Q: How does a binder hold a surface that offers little more than a proline and an alanine for nonpolar packing, amid charged side chains and exposed backbone? That is the problem at this site on the putative peroxiredoxin prxA from Emericella nidulans.

The target is: MSGLKAGDSFPADVVFSYIPWTEEKGEITSCGIPINYYASKEWADKKVILFALPGAFTPVCSARHVPEYIERLPEIRAKGVDVVAVLAYNDAFVMSAWGKANGVKNDDILFLSDPEAKFSKSIGWADEEGRTKRYAIVLDHGKVTYAALEPAKNHLEFSSAETVIKHL

The starting nanobody is: QLQLVESGGGLVQAGGSMRLSCAASGTISDILMGWHRQAPGKQRELVARIVEGFTYYDDSVKGRFTISRDNTKNTVYLQMNSLKVEDTAVYYCAAAERGSRRGWSVPQYWGQGTQVTVSS

Predicted complex (target, then binder):
């Protein structure tokens, strides 16, 4: 049994891909350049919510999961969270466009690509089709304080903004 | 860049009330604002945060302290009621700008502090 649980250390050397938000390239038709996001290093001194889902622009992800985090973002920040990141198997171009489609600016939520679902596979939380499963992980200075995998693809309870906020 | 100036501290009897103010030199409407305190010989600790209309309080002050803000005056307040001797500390106003690389809860700007002394 893999996965992460409260008390674990976040794995070392985790790298995602993303396109940083800039005002110059804020329009949906603009395109930036993907760069590495060295999550283990970036998050070592921060309080972080990482949530993952099967894919950008898909029904539950677009209609509920991401919008619910956007809506609750001021409350999340008030509880001392430094970084909120969404993760999917899609490439960084798709994740960037999805962030813009959701109206997210200033990297208020990071839209991260898990290339080939490498990280999600490494913790056993990728599906048989090679997509990231739906889950959430809360980190405090590199230590996992909450982690939950949804029991089914379209189930949204334990990784939702409402539930994660209760564990901050 | 952003400058923070606290006022309102002083001496107060236990059980009393006091209101601290923090004037900011710029717009605070979407910035995380907060109050921290440092008692003699102790580390600086969080007291309260406010982001838009959402607040957070340390357990030691819940129900007694209220953080609020007036965006038109770029000012944050800390109303402190039912004060205890343990609340004696230097109180610092703090601010954190947006940006995922700097941490939203880690203050980038601090005031000089204002002394609050609670006597028995």

A: We can compare variants, each with the best design so far. All structures and binding outcomes here are predictions from modelled interfaces, not measurements. Numbering runs sequentially along each chain, not by an antibody scheme, and mutations are always in the binder.

Q: Val51 rests on target Pro74, Arg77 and Ala78, and Phe54 on target Pro74 and Glu75. Arg98 forms a salt bridge with target Asp108, close to the like charge of target Arg77. Do glutamate in place of Val51, methionine in place of Phe54 and histidine in place of Arg98 weaken or strengthen the grip?

A: They are predicted to weaken it greatly, leaving no reliable pose. A charge on the nonpolar patch and a lost salt bridge are plausible causes, but can't be separated.

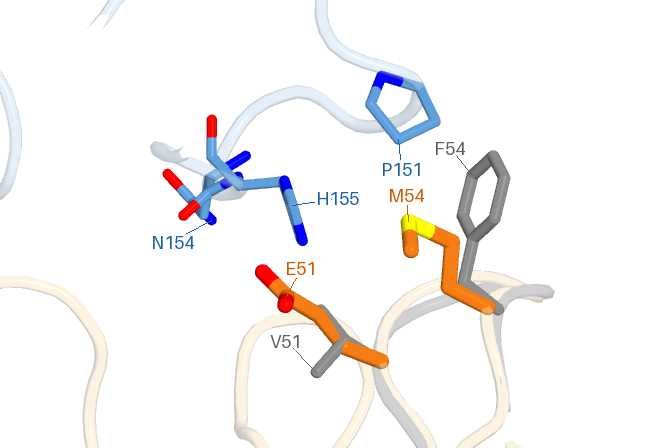
Glu51 and Met54 (orange) are shown with target Pro151, Asn154 and His155 (blue), with the old side chains (gray) overlaid on the new pose. Each close-up shows one of several predicted models, with close polar atoms joined by dashes; the text goes by what most predictions agree on, which may be fewer bonds.

Q: Tyr56 grazes target Ala78 and Lys79, Ser100 has no steady partner, and Arg101 hydrogen-bonds to target Tyr18. What follows from tryptophan in place of Tyr56, leucine in place of Ser100 and asparagine in place of Arg101?

A: Decline, predicted to be steep. The binder's placement becomes uncertain. Asparagine may be too short to reach target Tyr18, though any of the three could be responsible.

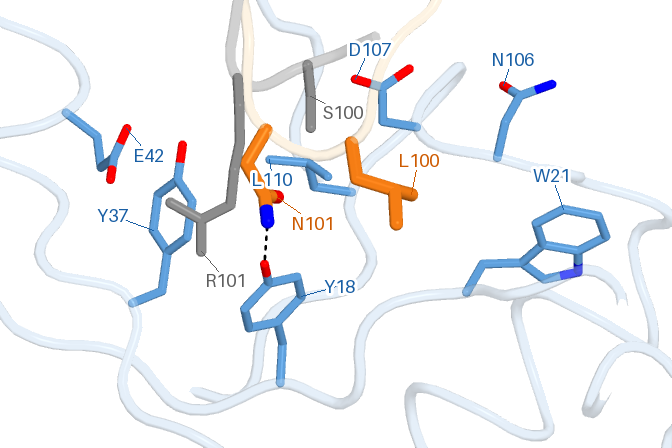
Asn101 and Leu100 are shown with target Tyr18, Trp21, Glu42 and Asn106.

Q: Briefly: threonine in place of Arg98, the partner of target Asp108, and binding?

A: Essentially no predicted effect. Thr98 hydrogen-bonds to target Asp108, as does the backbone of binder Gly99, while binder Arg49 and Trp104 lose contacts. Gains and losses may cancel.

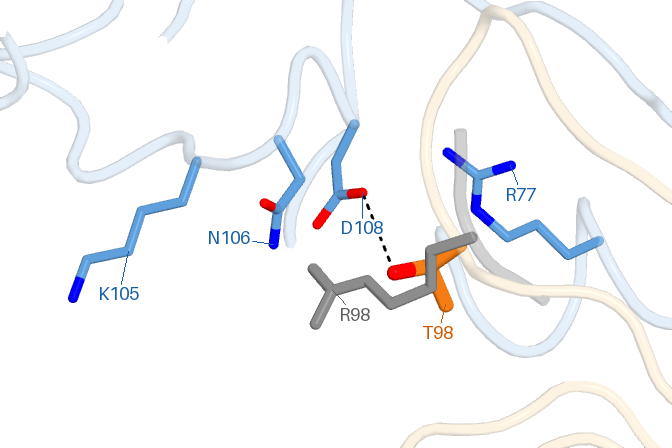
Threonine in place of Arg98 is shown with target Arg77, Asn106 and Asp108.

Q: Arg102 only brushes target Lys46. Is binding lost with glycine in its place?

A: Yes, predicted binding falls sharply, with no dependable pose. So faint a contact doesn't explain that; glycine may make the CDR3 loop too flexible.

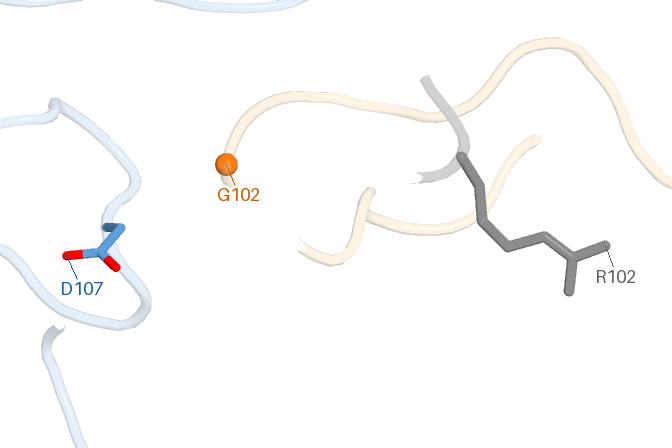
Glycine in place of Arg102 is shown with target Asp107, the old binder overlaid.

Q: Ile31 has no lasting contact, while Phe54 lies on target Pro74 and Glu75. Is tyrosine in place of each an upgrade or a downgrade?

A: A slight predicted downgrade. Tyr31 finds no partner and Tyr54 keeps the same packing. Binder Leu32 and Arg98 gain packing, while binder Ser105 leaves target Gly80. No clear cause emerges.

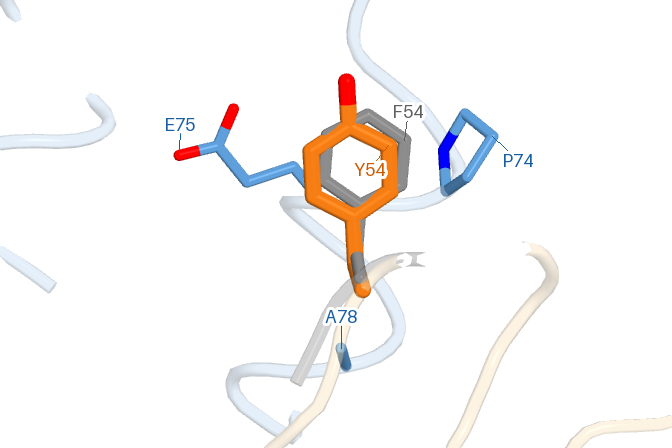
Tyrosine in place of Phe54 is shown with target Pro74, Glu75 and Ala78.

Q: Trp104 lies against target Arg77, Asp82 and Asp108, with a backbone hydrogen bond to that Asp82. How would you rate tyrosine in place of both Trp104 and Phe54?

A: Harmful, by prediction. Tyr104 bonds to target Arg77 and Asp82 and reaches target Val83 and Val84, but binder Ser105 loses its backbone bond to target Asp82. The smaller ring may seat the loop differently.

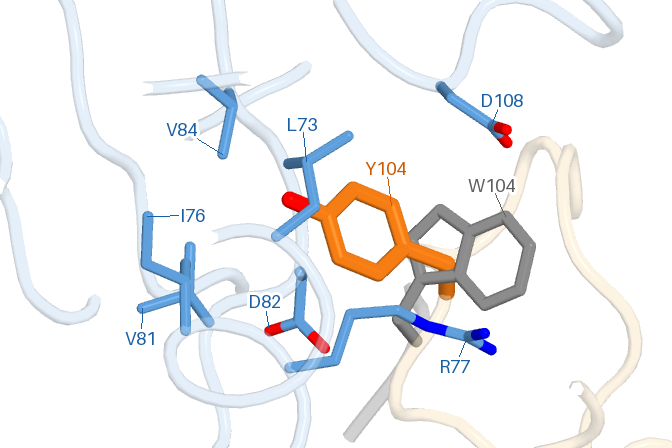
Tyrosine in place of Trp104 is shown with target Arg77, Asp82 and Val84.

Q: Gly53 has no steady contact. Does glutamate in its place, with glycine in place of Arg102 beside target Lys46, weaken or strengthen the grip?

A: It weakens the modelled grip, and no convincing pose appears. Gly102 was damaging alone, so this says little about Glu53.

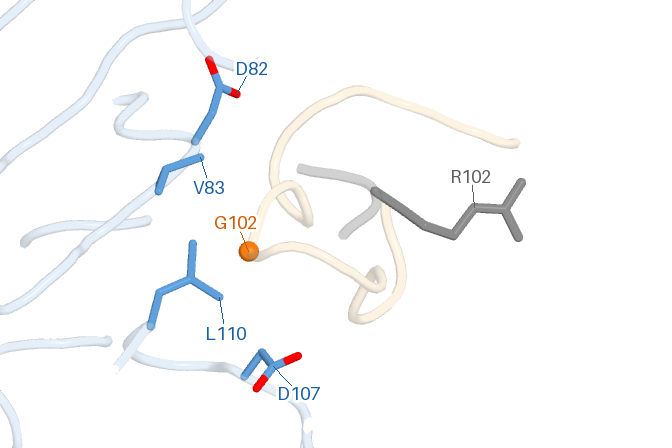
Gly102 is shown with target Asp82, Val83 and Asp107, the old binder overlaid.

Q: Ser105 sits against target Gly80 and hydrogen-bonds to target Asp82 through both backbone and side chain. What comes of tyrosine in its place?

A: Decline, and a large one in the prediction. The pose is unresolved, perhaps because a bulky ring can't fit so close to the target's backbone.

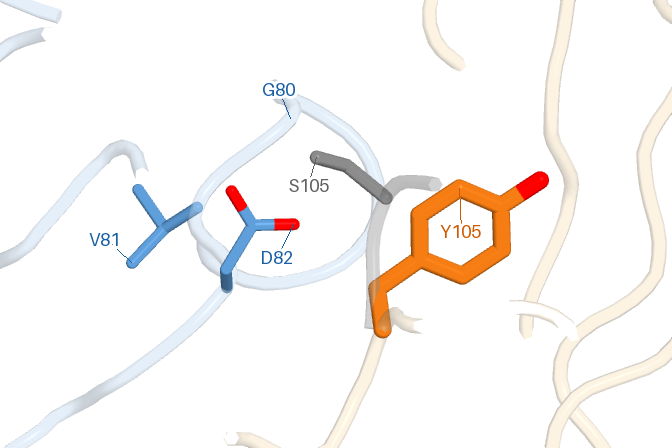
Tyrosine in place of Ser105 is shown with target Gly80, Val81 and Asp82.

Q: Ala96 has no regular partner, and Phe54 covers target Pro74 and Glu75. Briefly: isoleucine in place of Ala96, tyrosine in place of Phe54, and binding?

A: No appreciable predicted change. Ile96 makes no steady contact and Tyr54 packs as before, but the pose shifts. Binder Arg98 moves clear of target Arg77, and binder Trp104 trades packing on target Arg77 and Asp82 for Gly80, apparently an even exchange.

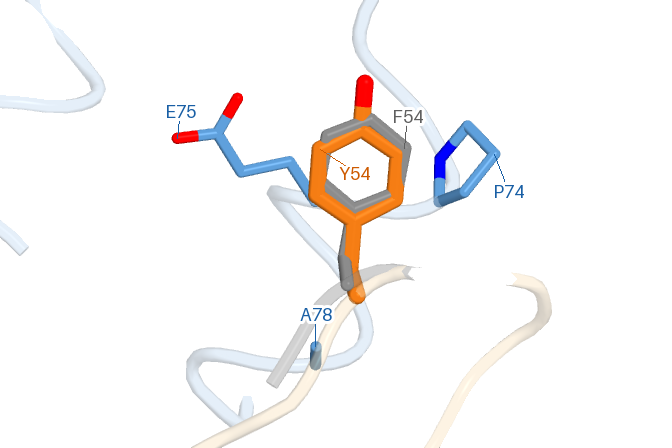
Tyr54 is shown with target Pro74, Glu75 and Ala78.

Q: Val51 touches the target helix around Arg77, while Trp104 and Ser105 hold target Asp82. Is binding lost with alanine in place of Val51, phenylalanine in place of Trp104 and glycine in place of Ser105?

A: Yes, computed binding declines, without a trustworthy pose. Shrinking three contacting side chains probably removes too much.

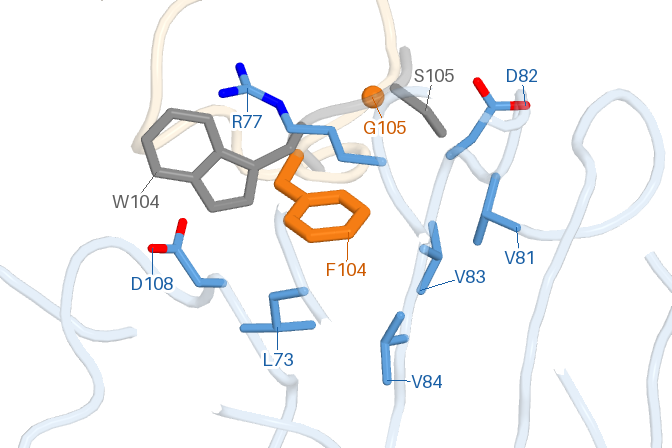
Phe104 and Gly105 are shown with target Arg77, Asp82 and Asp108, the old binder overlaid.

Q: Val51 and Phe54 share that helix, and Gly103 skims target Lys46 and Asp82. Are isoleucine in place of Val51, tyrosine in place of Phe54 and alanine in place of Gly103 an upgrade or a downgrade?

A: A large predicted downgrade, with no settled pose. Added bulk at binder position 51 or 103 may crowd the fit.

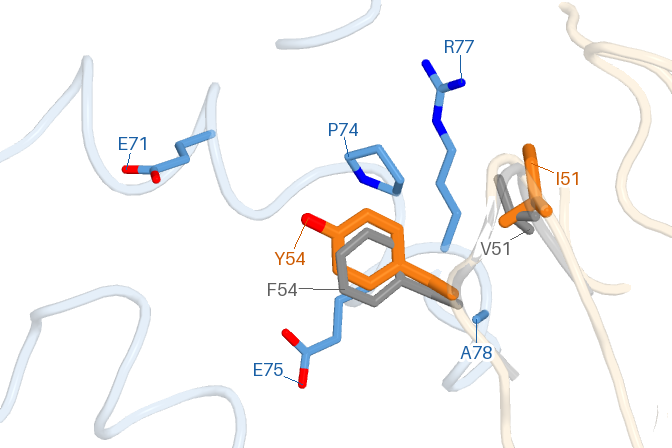
Ile51 and Tyr54 are shown with target Pro74, Glu75, Arg77 and Ala78.

Q: Neither Gly53 nor Glu97 steadily touches the target, unlike Phe54 on the helix. Rate glutamate in place of Gly53, tyrosine in place of Phe54 and leucine in place of Glu97.

A: Slightly beneficial, as modelled, and all three carry forward into the best design so far. Tyr54 keeps the old packing and the other two still lack partners, so contacts don't explain the gain.

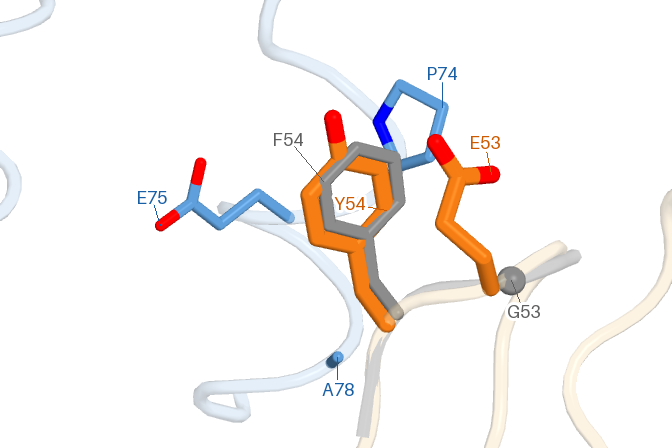
Tyr54 and Glu53 are shown with target Pro74, Glu75 and Ala78.

Q: Ala96 still lacks a partner, and Val106 just reaches target Asp82. Do isoleucine in place of Ala96 and aspartate in place of Val106 weaken or strengthen the grip?

A: They greatly strengthen the predicted grip, and both are kept. Ile96 only grazes target Arg77, and Asp106 has no steady contact. However, binder Trp104 gives up packing on target Asp82 and Asp108 and hydrogen-bonds to the backbone of target Arg77. It and binder Arg49 settle against target Gly80, while binder Arg98 moves clear of target Arg77. The pair may work by repositioning their neighbours, and neither earns sole credit.

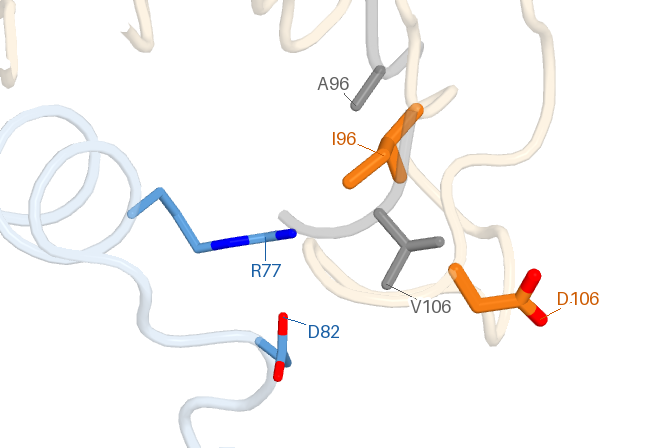
Ile96 and Asp106 are shown with target Arg77 and Asp82.

Q: Trp104 now holds target Arg77, Gly80 and Asp82, and Tyr54 covers target Pro74 and Glu75. What about phenylalanine in place of each?

A: Decline, predicted to be large. Phe54 packs as before. Phe104 lies on target Arg77, Asp82 and Asp108, but lacks the indole NH to bond with the target's Arg77 backbone, a likely cost. Binder Arg98 also returns close to that arginine.

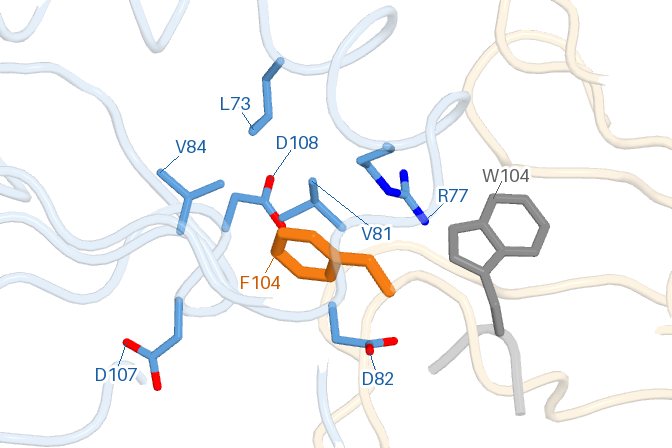
Phe104 is shown with target Arg77, Asp82 and Asp108, the old binder overlaid.

Q: Glu53 has no steady partner, and Tyr54 rests on the helix. Briefly: glycine in place of Glu53, phenylalanine in place of Tyr54, and binding?

A: They impair predicted binding severely. Local contacts persist, but binder Leu32 and Trp104 lose packing on target Arg77, and binder Arg49 on target Gly80. Glycine may loosen CDR2.

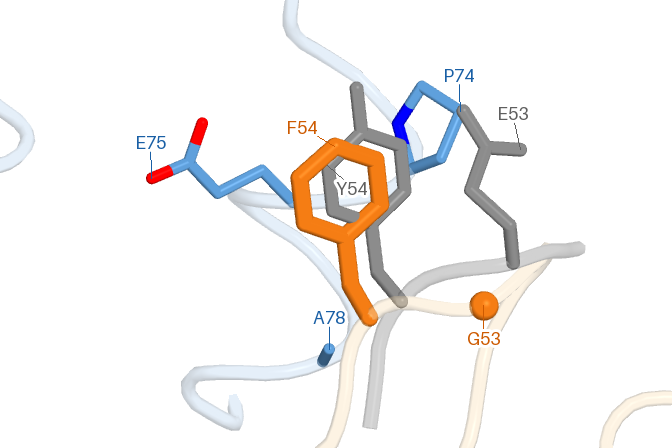
Phe54 and Gly53 are shown with target Pro74, Glu75 and Ala78.

Q: Val51 and Trp104 both press on target Arg77. Is binding lost with isoleucine in place of Val51 and phenylalanine in place of Trp104?

A: Yes, it is expected to drop steeply, and no pose is credible. Crowding at the helix may compound the loss of the indole's hydrogen bond.

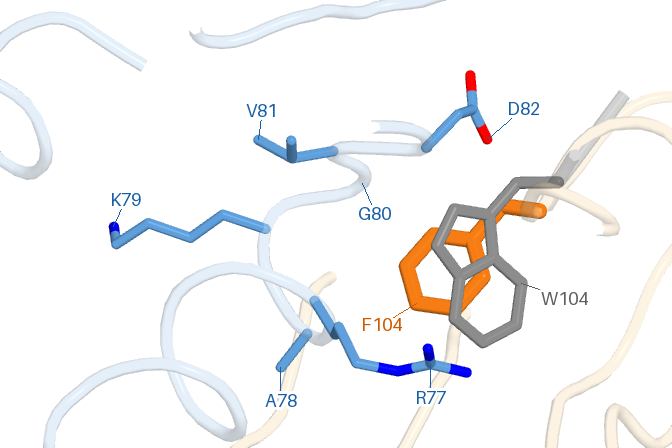
Phe104 is shown with target Arg77, Gly80 and Asp82.

Q: Arg102 now has no steady contact. Is glycine in its place an upgrade or a downgrade?

A: A large predicted downgrade, with the pose again uncertain. This suggests a role in loop shape or overall charge.

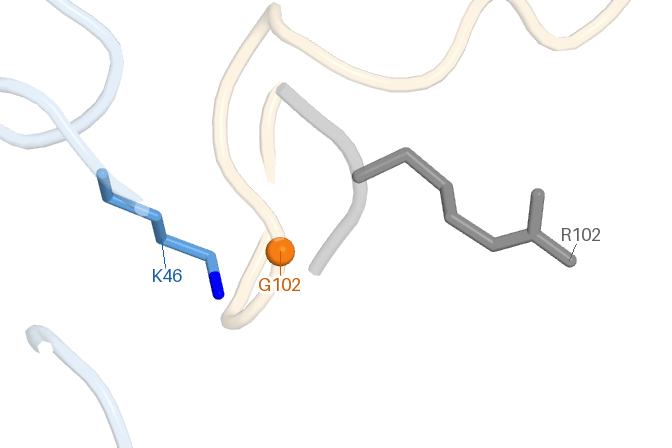
Glycine in place of Arg102 is shown with target Lys46.

Q: Rate tyrosine in place of Ile31, which has no stable contact either.

A: Probably harmful, though the prediction leaves doubt. Tyr31 gains no partner, and target Asp108 swaps its salt bridge with binder Arg98 for a backbone bond from binder Gly99. Any effect seems indirect.

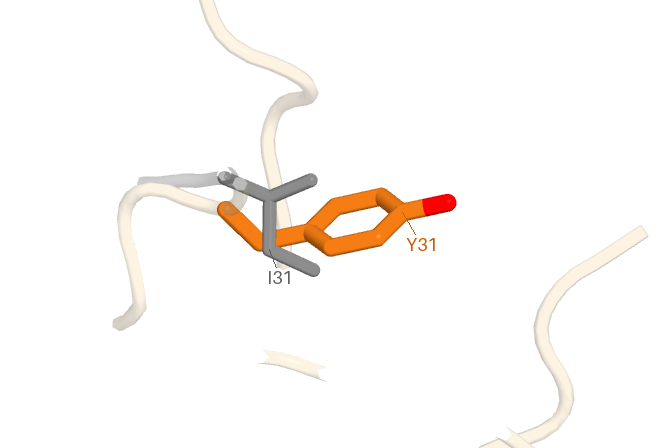
Tyrosine in place of Ile31 is shown, with no target residue near enough to draw.

Q: Tyr54 lies on target Pro74 and Glu75. Does phenylalanine in its place, alone, weaken or strengthen the grip?

A: It strengthens the predicted grip and is kept. The partners are unchanged, so the hydroxyl may have cost desolvation without earning a bond. This also points to Gly53 and Phe104 as the causes when each accompanied this mutation earlier.

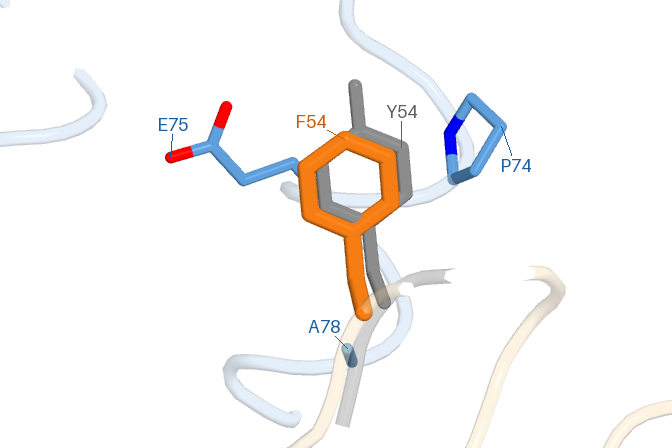
Phenylalanine in place of Tyr54 is shown with target Pro74, Glu75 and Ala78.

Q: Which design is best overall?

A: The one carrying Glu53, Ile96, Leu97 and Asp106, with Phe54 restored. It is predicted to bind far better than the start, through a confidently modelled interface.

Its sequence is: QLQLVESGGGLVQAGGSMRLSCAASGTISDILMGWHRQAPGKQRELVARIVEEFTYYDDSVKGRFTISRDNTKNTVYLQMNSLKVEDTAVYYCAAILRGSRRGWSDPQYWGQGTQVTVSS

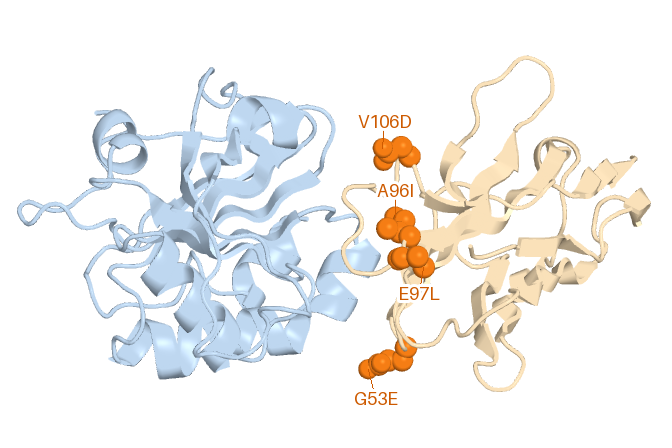
The final complex is shown with the target pale blue, the binder pale orange and the changed side chains as orange spheres.

Q: What does this target want from a binder?

A: On the target helix bearing Pro74, Glu75, Arg77 and Ala78, the predictions favor mostly nonpolar packing: a compact Val51 and a plain aromatic Phe54, supported by the binder's Leu32 and Glu52. They favor hydrogen-bond donors for the exposed backbone, with binder Arg49 bonding to target Ala78 and binder Trp104 to target Arg77. Both rest on target Gly80, and the tryptophan's backbone holds target Asp82.

Arginines meet the acidic residues. Binder Arg101 pairs with target Glu42 and bonds to target Tyr18, while binder Arg98 pairs with target Asp108, though threonine serves about as well in the starting design.

The predictions disfavor smaller rings at binder position 104, a bulky ring at 105, and glycine at 102 or, in the improved design, at 53. None of the retained mutations makes a substantial contact itself, so residues that probably shape the loops deserve as much care as those touching the target.